# Editing a minibinder against a DUF2750 domain-containing protein

The target is a DUF2750 domain-containing protein from Bacteroidota.

Target sequence, possibly a single domain of the protein: MLTSKQIDEILAKTPLKRYKYFMRTAVKEEQIWSLSNDEGWLLLDLASNQDKSAFAVFPHEEFAEIFHRQVGYEGFSAVPLDLYEFIEWLDGLEAEHIEVAVFPTPDLQSVVVRAAHLKDDFQAEFDKDKDENED

Starting binder sequence: DEEEEDEEAFLSVSARFLPLFESVKSSADLSRFLVSLRRYLRRRFSGKRTRRIMKLLREYFRERYEERGGKGARGPVLVVVRQ

The two are predicted to dock like this:
Amino acid sequence: MLTSKQIDEILAKTPLKRYKYFMRTAVKEEQIWSLSNDEGWLLLDLASNQDKSAFAVFPHEEFAEIFHRQVGYEGFSAVPLDLYEFIEWLDGLEAEHIEVAVFPTPDLQSVVVRAAHLKDDFQAEFDKDKDENED
Amino acid sequence: DEEEEDEEAFLSVSARFLPLFESVKSSADLSRFLVSLRRYLRRRFSGKRTRRIMKLLREYFRERYEERGGKGARGPVLVVVRQ
């Protein structure tokens, strides 16, 4: 369970440091968090990116809830998603030209990456983890 | 051997969680349900074995969810939020 002090320190990280924190946490916990309602999962419309959309992901429930409180959309809540299921979803997100906003803060600052790039990063993390666990 | 033991675990866990699956109505519900399954397995098995058994359980419950008309088991159903 994260303390208020820990939350503030993590939120103060740069977008790149939050990306690295997200990657480590997702692999450690084997899950990620996003936002969903009765109809489906939140997709942010990134108007500045000429009709590009982004799927927002977070390393912990607390951060998804903090982000959600700021945007205030009715009926959404933080929902955990199994890491391996999320990695499968990345193929579909890439095919639909949907990027991933990794660990956005309420001011909408984040690393935004192609879904295929994020999938490659996870594969690299698994290859590194497998090498470390190999006999 | 491992395949036989994994199959036994799959059968036991799926039977145990099938009644709880009846309350799964949405993609979010399915996601929460699958995470709960993984946490249950992680208390009992190694990470590697948990991942093997979860692969079987995800497919089993995805199929049951789709048979009931569920959407979003294999990719998100997305809700666009306006700025």
């Amino acid at each position: 369970m994260l303390t208020s002090k820990q939350i503030d320190e993590i939120l103060a990280k740069t977008p790149l440091k939050r990306y690295k924190y997200f990657m480590r946490t997702a692999v450690k916990e084997e899950q990620i968090w996003s936002l969903s309602n009765d109809e489906g999962w939140l997709l942010l419309d990134l108007a500045s990116n000429q009709d590009k959309s982004a799927f927002a992901v977070f390393p912990h429930e607390e951060f998804a809830e903090i982000f959600h409180r700021q945007v205030g959309y009715e009926g959404f809540s933080a929902v955990p998603l199994d890491l391996y299921e999320f990695i499968e979803w990345l193929d579909g997100l890439e095919a639909e030209h949907i990027e991933v906003a990794v660990f956005p803060t309420p001011d909408l600052q984040s690393v935004v990456v192609r879904a295929a790039h994020l999938k490659d990063d996870f594969q690299a993390e698994f290859d590194k983890d497998k090498d470390e666990n190999e006999d | 051997d491992e395949e036989e033991e994994d199959e036994e675990a799959f059968l036991s866990v799926s039977a145990r969680f099938l009644p709880l699956f009846e309350s799964v109505k949405s993609s979010a519900d399915l996601s929460r349900f699958l995470v709960s399954l993984r946490r249950y397995l992680r208390r009992r098995f190694s990470g590697k074995r948990t991942r093997r058994i979860m692969k079987l359980l995800r497919e089993y419950f995805r199929e049951r969810y789709e048979e009931r008309g569920g959407k979003g088991a294999r990719g998100p159903v997305l809700v666009v939020v306006r700025q």

All structures and outcomes here are computed predictions, and none has been confirmed by experiment.

## 1. S27Q

The edit S27Q, in the binder's second helix, strengthens predicted binding. Serine makes a hydrogen bond to target W41, whereas glutamine lies against that tryptophan. Elsewhere, binder R58 gains a salt bridge to target E88, and binder R32 loses a hydrogen bond to target S77. The longer side chain may help by covering more of the aromatic surface. This becomes the working design.

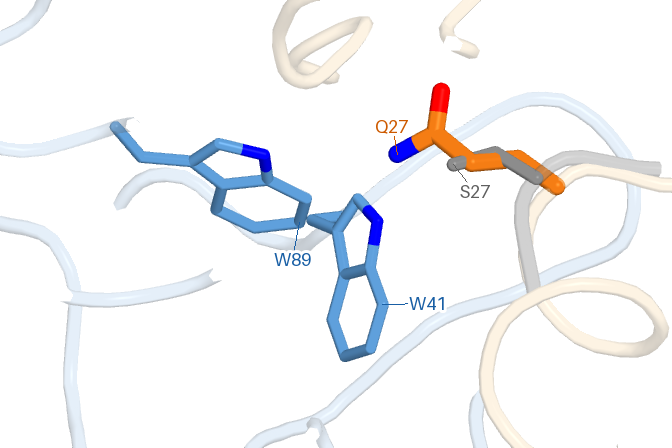
S27Q beside target W41 and W89, with the old side chain gray, the new one orange and the target residues blue. These views use one predicted model apiece and draw its polar contacts as dashes; the text counts only contacts that most of the models share.

## 2. R32K, L34F and R42E

With R32K, L34F and R42E together in the second helix, the design ranks worse and is set aside. Lysine keeps the arginine's contacts with target V79 and P80, and phenylalanine leans on target E85, which leucine only grazes. R42E turns a salt bridge with target E30 into a meeting of negative charges. That repulsion is a plausible cause, although its effect cannot be separated from those of the other edits.

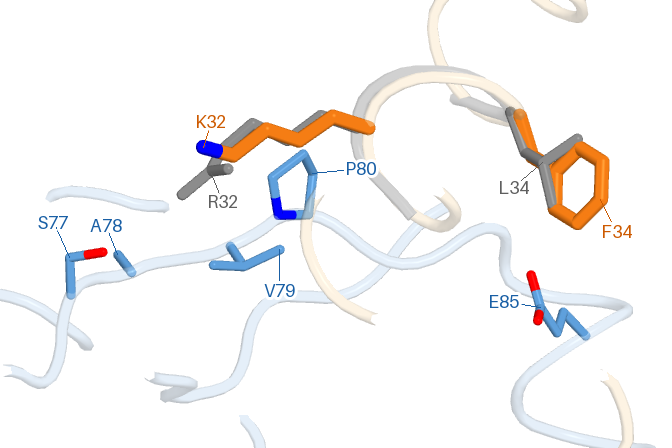
R32K and L34F with target S77, A78, V79, P80 and E85.

## 3. S31N

S31N, also in the second helix, makes predicted binding much weaker. The binder's serine rests against target W41 and hydrogen bonds to the backbone of target P80. Asparagine still meets W41 and reaches target L81, but the hydrogen bond disappears, as does the contact between binder L78 and target F55. The site may be too confined for the larger amide. Serine stays.

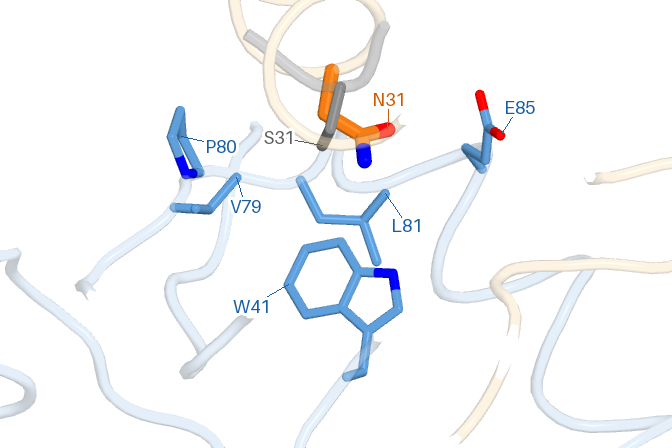
S31N among target W41, V79, P80, L81 and E85.

## 4. R51I

R51I, in the third helix, leaves the ranking essentially unchanged. In the working design this arginine only brushes target E30 and Y84, and isoleucine makes no lasting contact, so there seems little to lose. Binder V81 gains a backbone hydrogen bond with target D45, to no evident benefit. The edit is not carried forward.

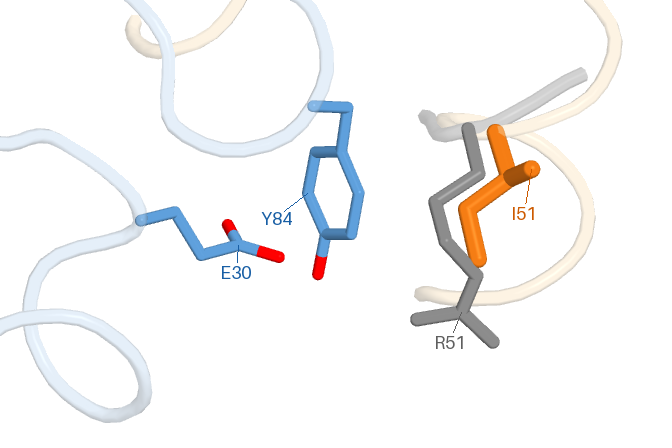
R51I near target E30 and Y84.

## 5. A28I, R39Y and R62A

The design combining A28I and R39Y in the second helix with R62A in the third ranks far worse. Isoleucine extends the alanine's contact with target V79 to S36 and N37. R39Y, however, removes a hydrogen bond to target Q31, and R62A removes salt bridges to target E85 and E88, with neither replacement holding on to the target. Losing these polar partners probably matters, though no single edit can be blamed. All are dropped.

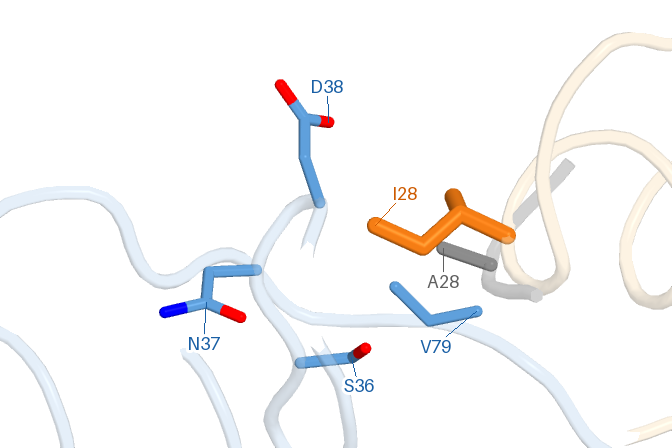
A28I with target S36, N37, D38 and V79.

## 6. A28M

Predicted binding holds about level with A28M. Methionine keeps the alanine's contact with target V79 and stretches across S36, N37 and D38. There is evidently room for a long, flexible side chain, but laying a nonpolar group over these polar residues may offer little reward. The working design keeps alanine.

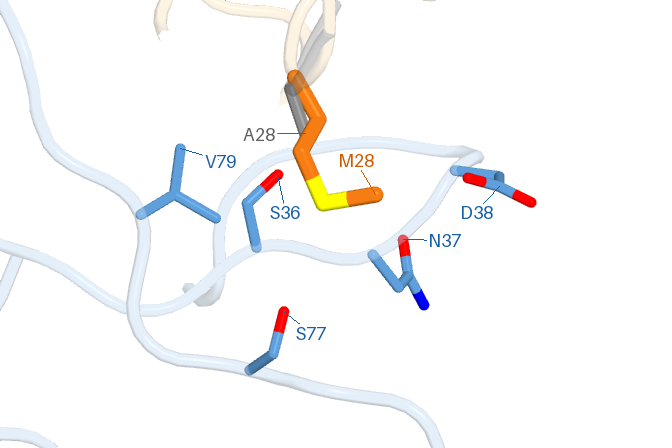
A28M beside target S36, N37, D38, S77 and V79.

## 7. S31A

S31A makes no appreciable difference to the ranking and is not adopted. Alanine still touches target W41 but cannot hydrogen bond to the backbone of target P80. Alanine and asparagine both give up that bond, yet only asparagine is penalized, which suggests that small size matters more than the hydroxyl at binder position 31.

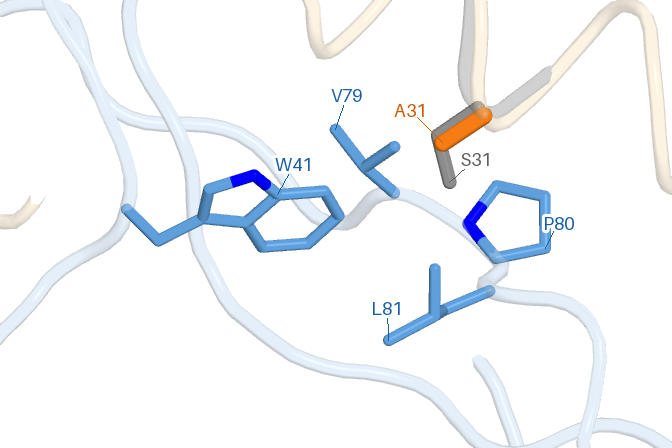
S31A among target W41, V79, P80 and L81.

## 8. L34F, V35I and R42A

Together, the second-helix edits L34F, V35I and R42A weaken predicted binding. Phenylalanine again meets target E85. Isoleucine retains the valine's contacts with target P80 and D82 but exchanges L81 for Q31. Alanine gives up the salt bridge to target E30, and binder R58 also loses its bridge to target E88. Like design 2, this one pairs L34F with removal of binder R42, so either or both could be responsible. None of the edits is kept.

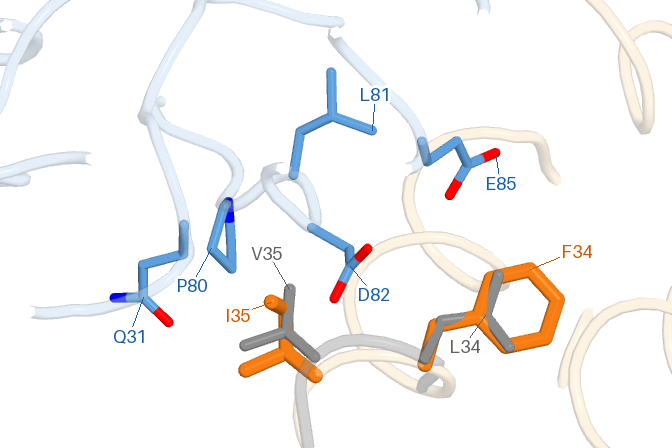
V35I and L34F with target Q31, P80, L81, D82 and E85.

## 9. Y60H

With Y60H in the third helix, the design ranks better and becomes the working design. Neither tyrosine nor histidine is in sustained contact with the target. Elsewhere, binder R42 gains hydrogen bonds to the backbone of target K28 and E29, and binder R58 settles against target Y84. An indirect adjustment of the helices is possible, but direct contacts do not explain the gain.

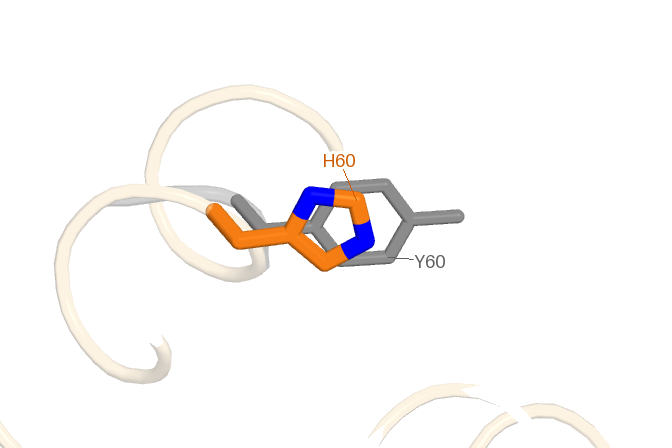
Y60H, with no target residue near enough to be drawn.

## 10. Q27K, L34Y and V80I

Predicted binding is weaker when Q27K and L34Y in the second helix accompany V80I in the binder's strand. Glutamine lies against target G40 and W41, whereas lysine only skims W41. Tyrosine meets target E85, as leucine does. Isoleucine keeps the valine's contact with target L43 but loses D45, and binder R42 loses its hydrogen bonds to the target backbone. Poorer coverage of W41 or the bulk of the tyrosine might account for the decline. The working design is retained.

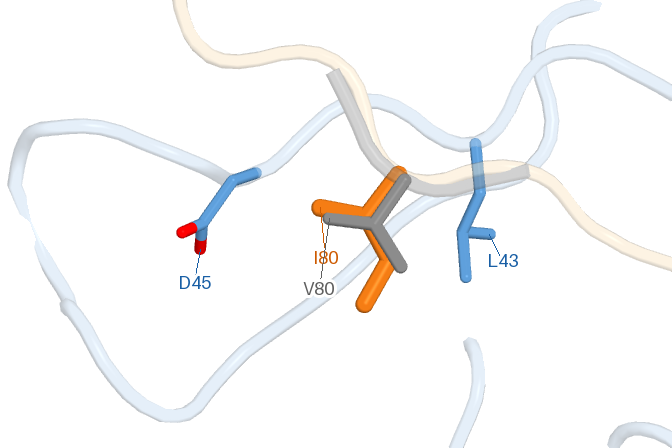
V80I beside target L43 and D45.

## 11. V80M

V80M ranks on a par with the working design and is not taken up. Methionine touches target L43 and D45 just as valine does, so this strand position appears to accept a longer nonpolar side chain. The hydrogen bonds from binder R42 to the backbone of target K28 and E29 vanish without a clear cost, which argues against their explaining the gain from Y60H.

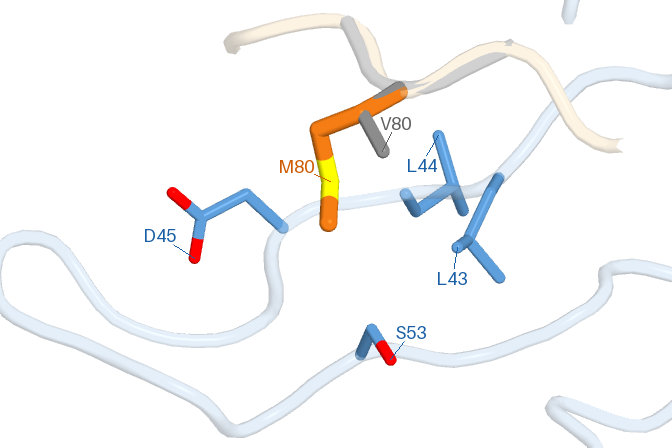
V80M with target L43, L44, D45 and S53.

## 12. P76Y

P76Y, in the loop before the binder's strand, sharply weakens predicted binding. Proline nestles against target W41 and W89. Tyrosine touches both, hydrogen bonds to W89 and reaches target L43, L93 and I98, but the binder shifts on the target. Binder Q27 trades its close fit against W41 for a hydrogen bond, and binder L34 leaves target E85. Accommodating the large ring seems to cost more across the interface than it gains locally. Proline stays.

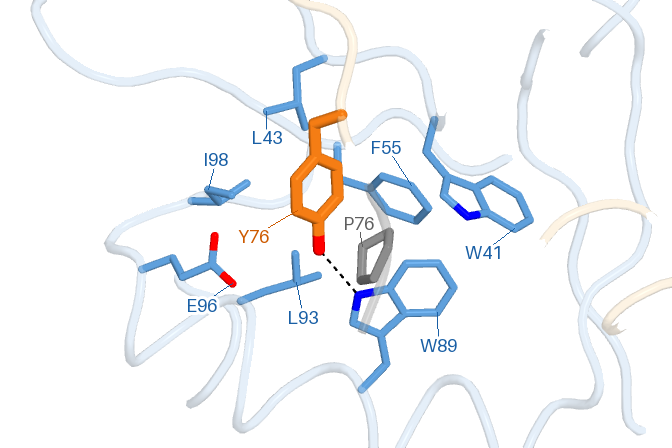
P76Y, with the old binder laid onto the new pose, among target W41, L43, F55, W89, L93, E96 and I98.

## 13. V81G

The ranking scarcely moves with V81G, just past the binder's strand. Valine contacts target L42, Y73 and F76 and forms backbone hydrogen bonds with target L43 and D45, while glycine makes only glancing contact. New interactions may compensate: binder Q83 engages target Y73 and the backbone of target V71, and binder L78 meets target W41. The working design keeps valine.

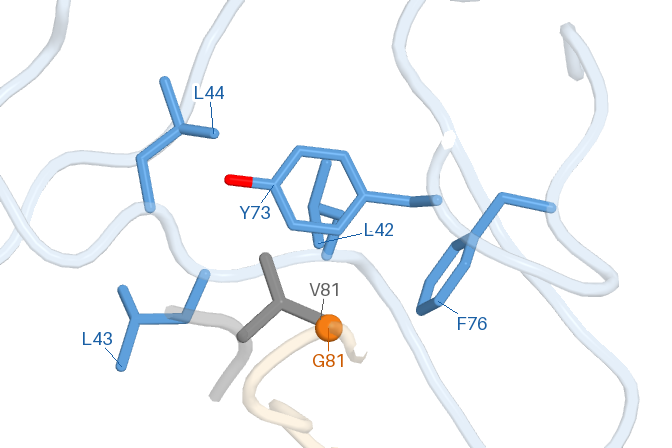
V81G near target L42, L43, L44, Y73 and F76.

## 14. R58H, G75M and L78A

A design carrying R58H in the third helix, G75M in the following loop and L78A in the strand ranks worse. Histidine still touches target E85 but lacks the arginine's salt bridges to E85 and E88 and its contact with Y84. Alanine retains target L43 but falls short of F55, which leucine reaches. Methionine adds contacts with target G92, L93 and E96, where glycine only brushes W89. The lost charge pairing and nonpolar burial may outweigh that addition, and the edits are discarded.

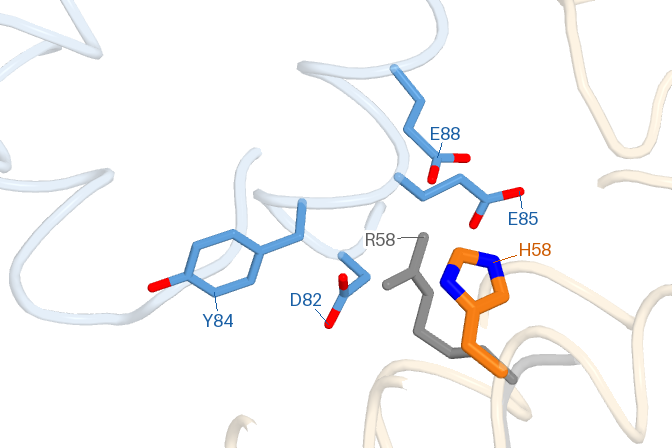
R58H with target D82, Y84, E85 and E88.

## 15. R51N

R51N leaves predicted binding much as it is. In the current working design the arginine forms a salt bridge with target E30 and lies against Y84, both of which asparagine hardly reaches. Binder R38 picks up a salt bridge to E30, perhaps standing in for it. As with R51I, this arginine looks dispensable, but the edit offers no advantage and is not kept.

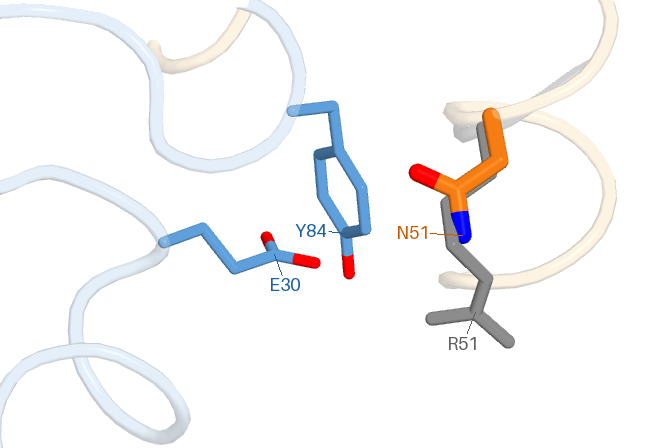
R51N near target E30 and Y84.

## 16. V35S, R58M and R62K

The helix edits V35S, R58M and R62K together give a similar ranking, so the working design stands. Serine keeps target P80 but loses the valine's contacts with L81 and D82. Methionine rests on target D82 and E85, without the arginine's salt bridges to E85 and E88. Lysine pairs with target E85 but no longer with E88. The contacts do not explain why these losses cost so little, but they show that binder R58 is replaceable in this combination.

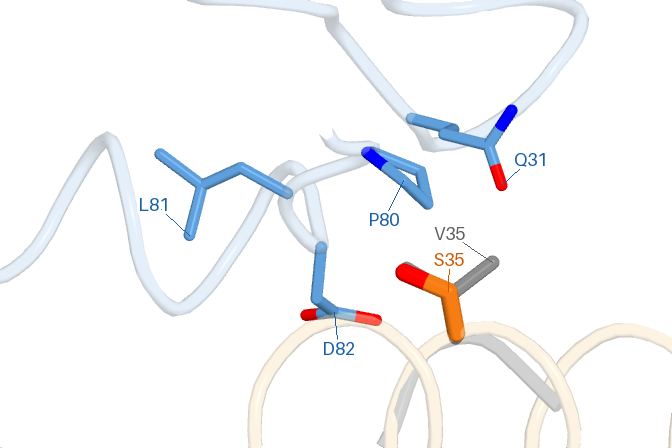
V35S with target Q31, P80, L81 and D82.

## 17. S26N, R62K and V80L

Combining S26N, R62K and V80L makes predicted binding stronger, and all three enter the working design. In the loop before the second helix, asparagine grazes target D38 as serine does. Lysine preserves the third helix's salt bridges to target E85 and E88, and leucine preserves the strand's contacts with target L43 and D45. Each edit conserves the chemistry of its site. With the partners unchanged, the contacts reveal neither the reason for the gain nor which edit supplies it.

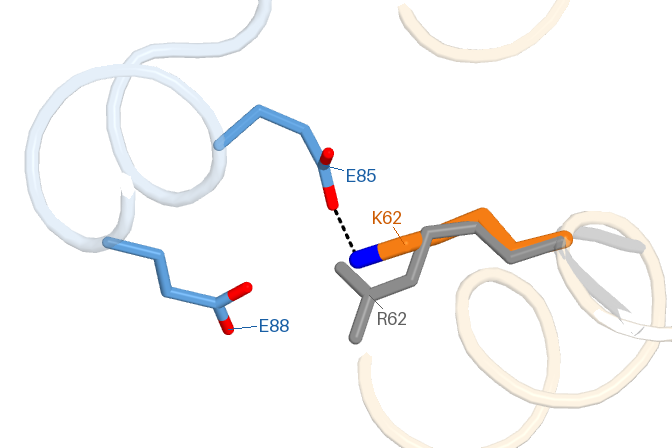
R62K facing target E85 and E88.

## The resulting binder

Design 17 is the best overall. It carries S26N, S27Q, Y60H, R62K and V80L, ranks far better than the starting binder, and has a confidently predicted interface.

Final sequence: DEEEEDEEAFLSVSARFLPLFESVKNQADLSRFLVSLRRYLRRRFSGKRTRRIMKLLREHFKERYEERGGKGARGPVLVLVRQ

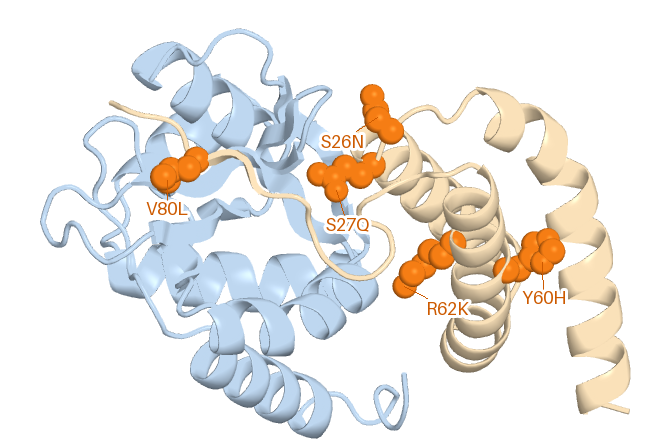
The whole final complex, with the target pale blue, the binder pale orange and the side chains that differ from the start as orange spheres.

## What this target wants from a binder

The predictions favor a binder that pairs a strand with the target's own and lays helices alongside. Binder V77, V79 and V81 make backbone hydrogen bonds along target W41 and L43, while binder L78 supplies a nonpolar side chain to target L43 and F55. Valine, methionine and leucine all suit binder position 80, and the side chain at 81 can be spared.

Fit around target W41 appears especially important. The favored binder has glutamine at 27, a small serine or alanine at 31, and proline at 76. Asparagine at 31 and tyrosine at 76 are the clearest edits to avoid, even though each touches more of the target.

The target's acidic E30, D82, E85 and E88 are met by positive side chains at binder positions 38, 42, 58 and 62, and binder R39 hydrogen bonds to target Q31. Either lysine or arginine serves at 62, whereas the charge at binder position 51 is optional. Designs that remove the positive charge at 39, 42 or 62, put an aromatic ring at 34, or shrink 78 to alanine all rank worse, although each of these warnings rests on combined edits. Finally, the predictions prefer histidine to tyrosine at binder position 60, so a residue can matter without touching the target.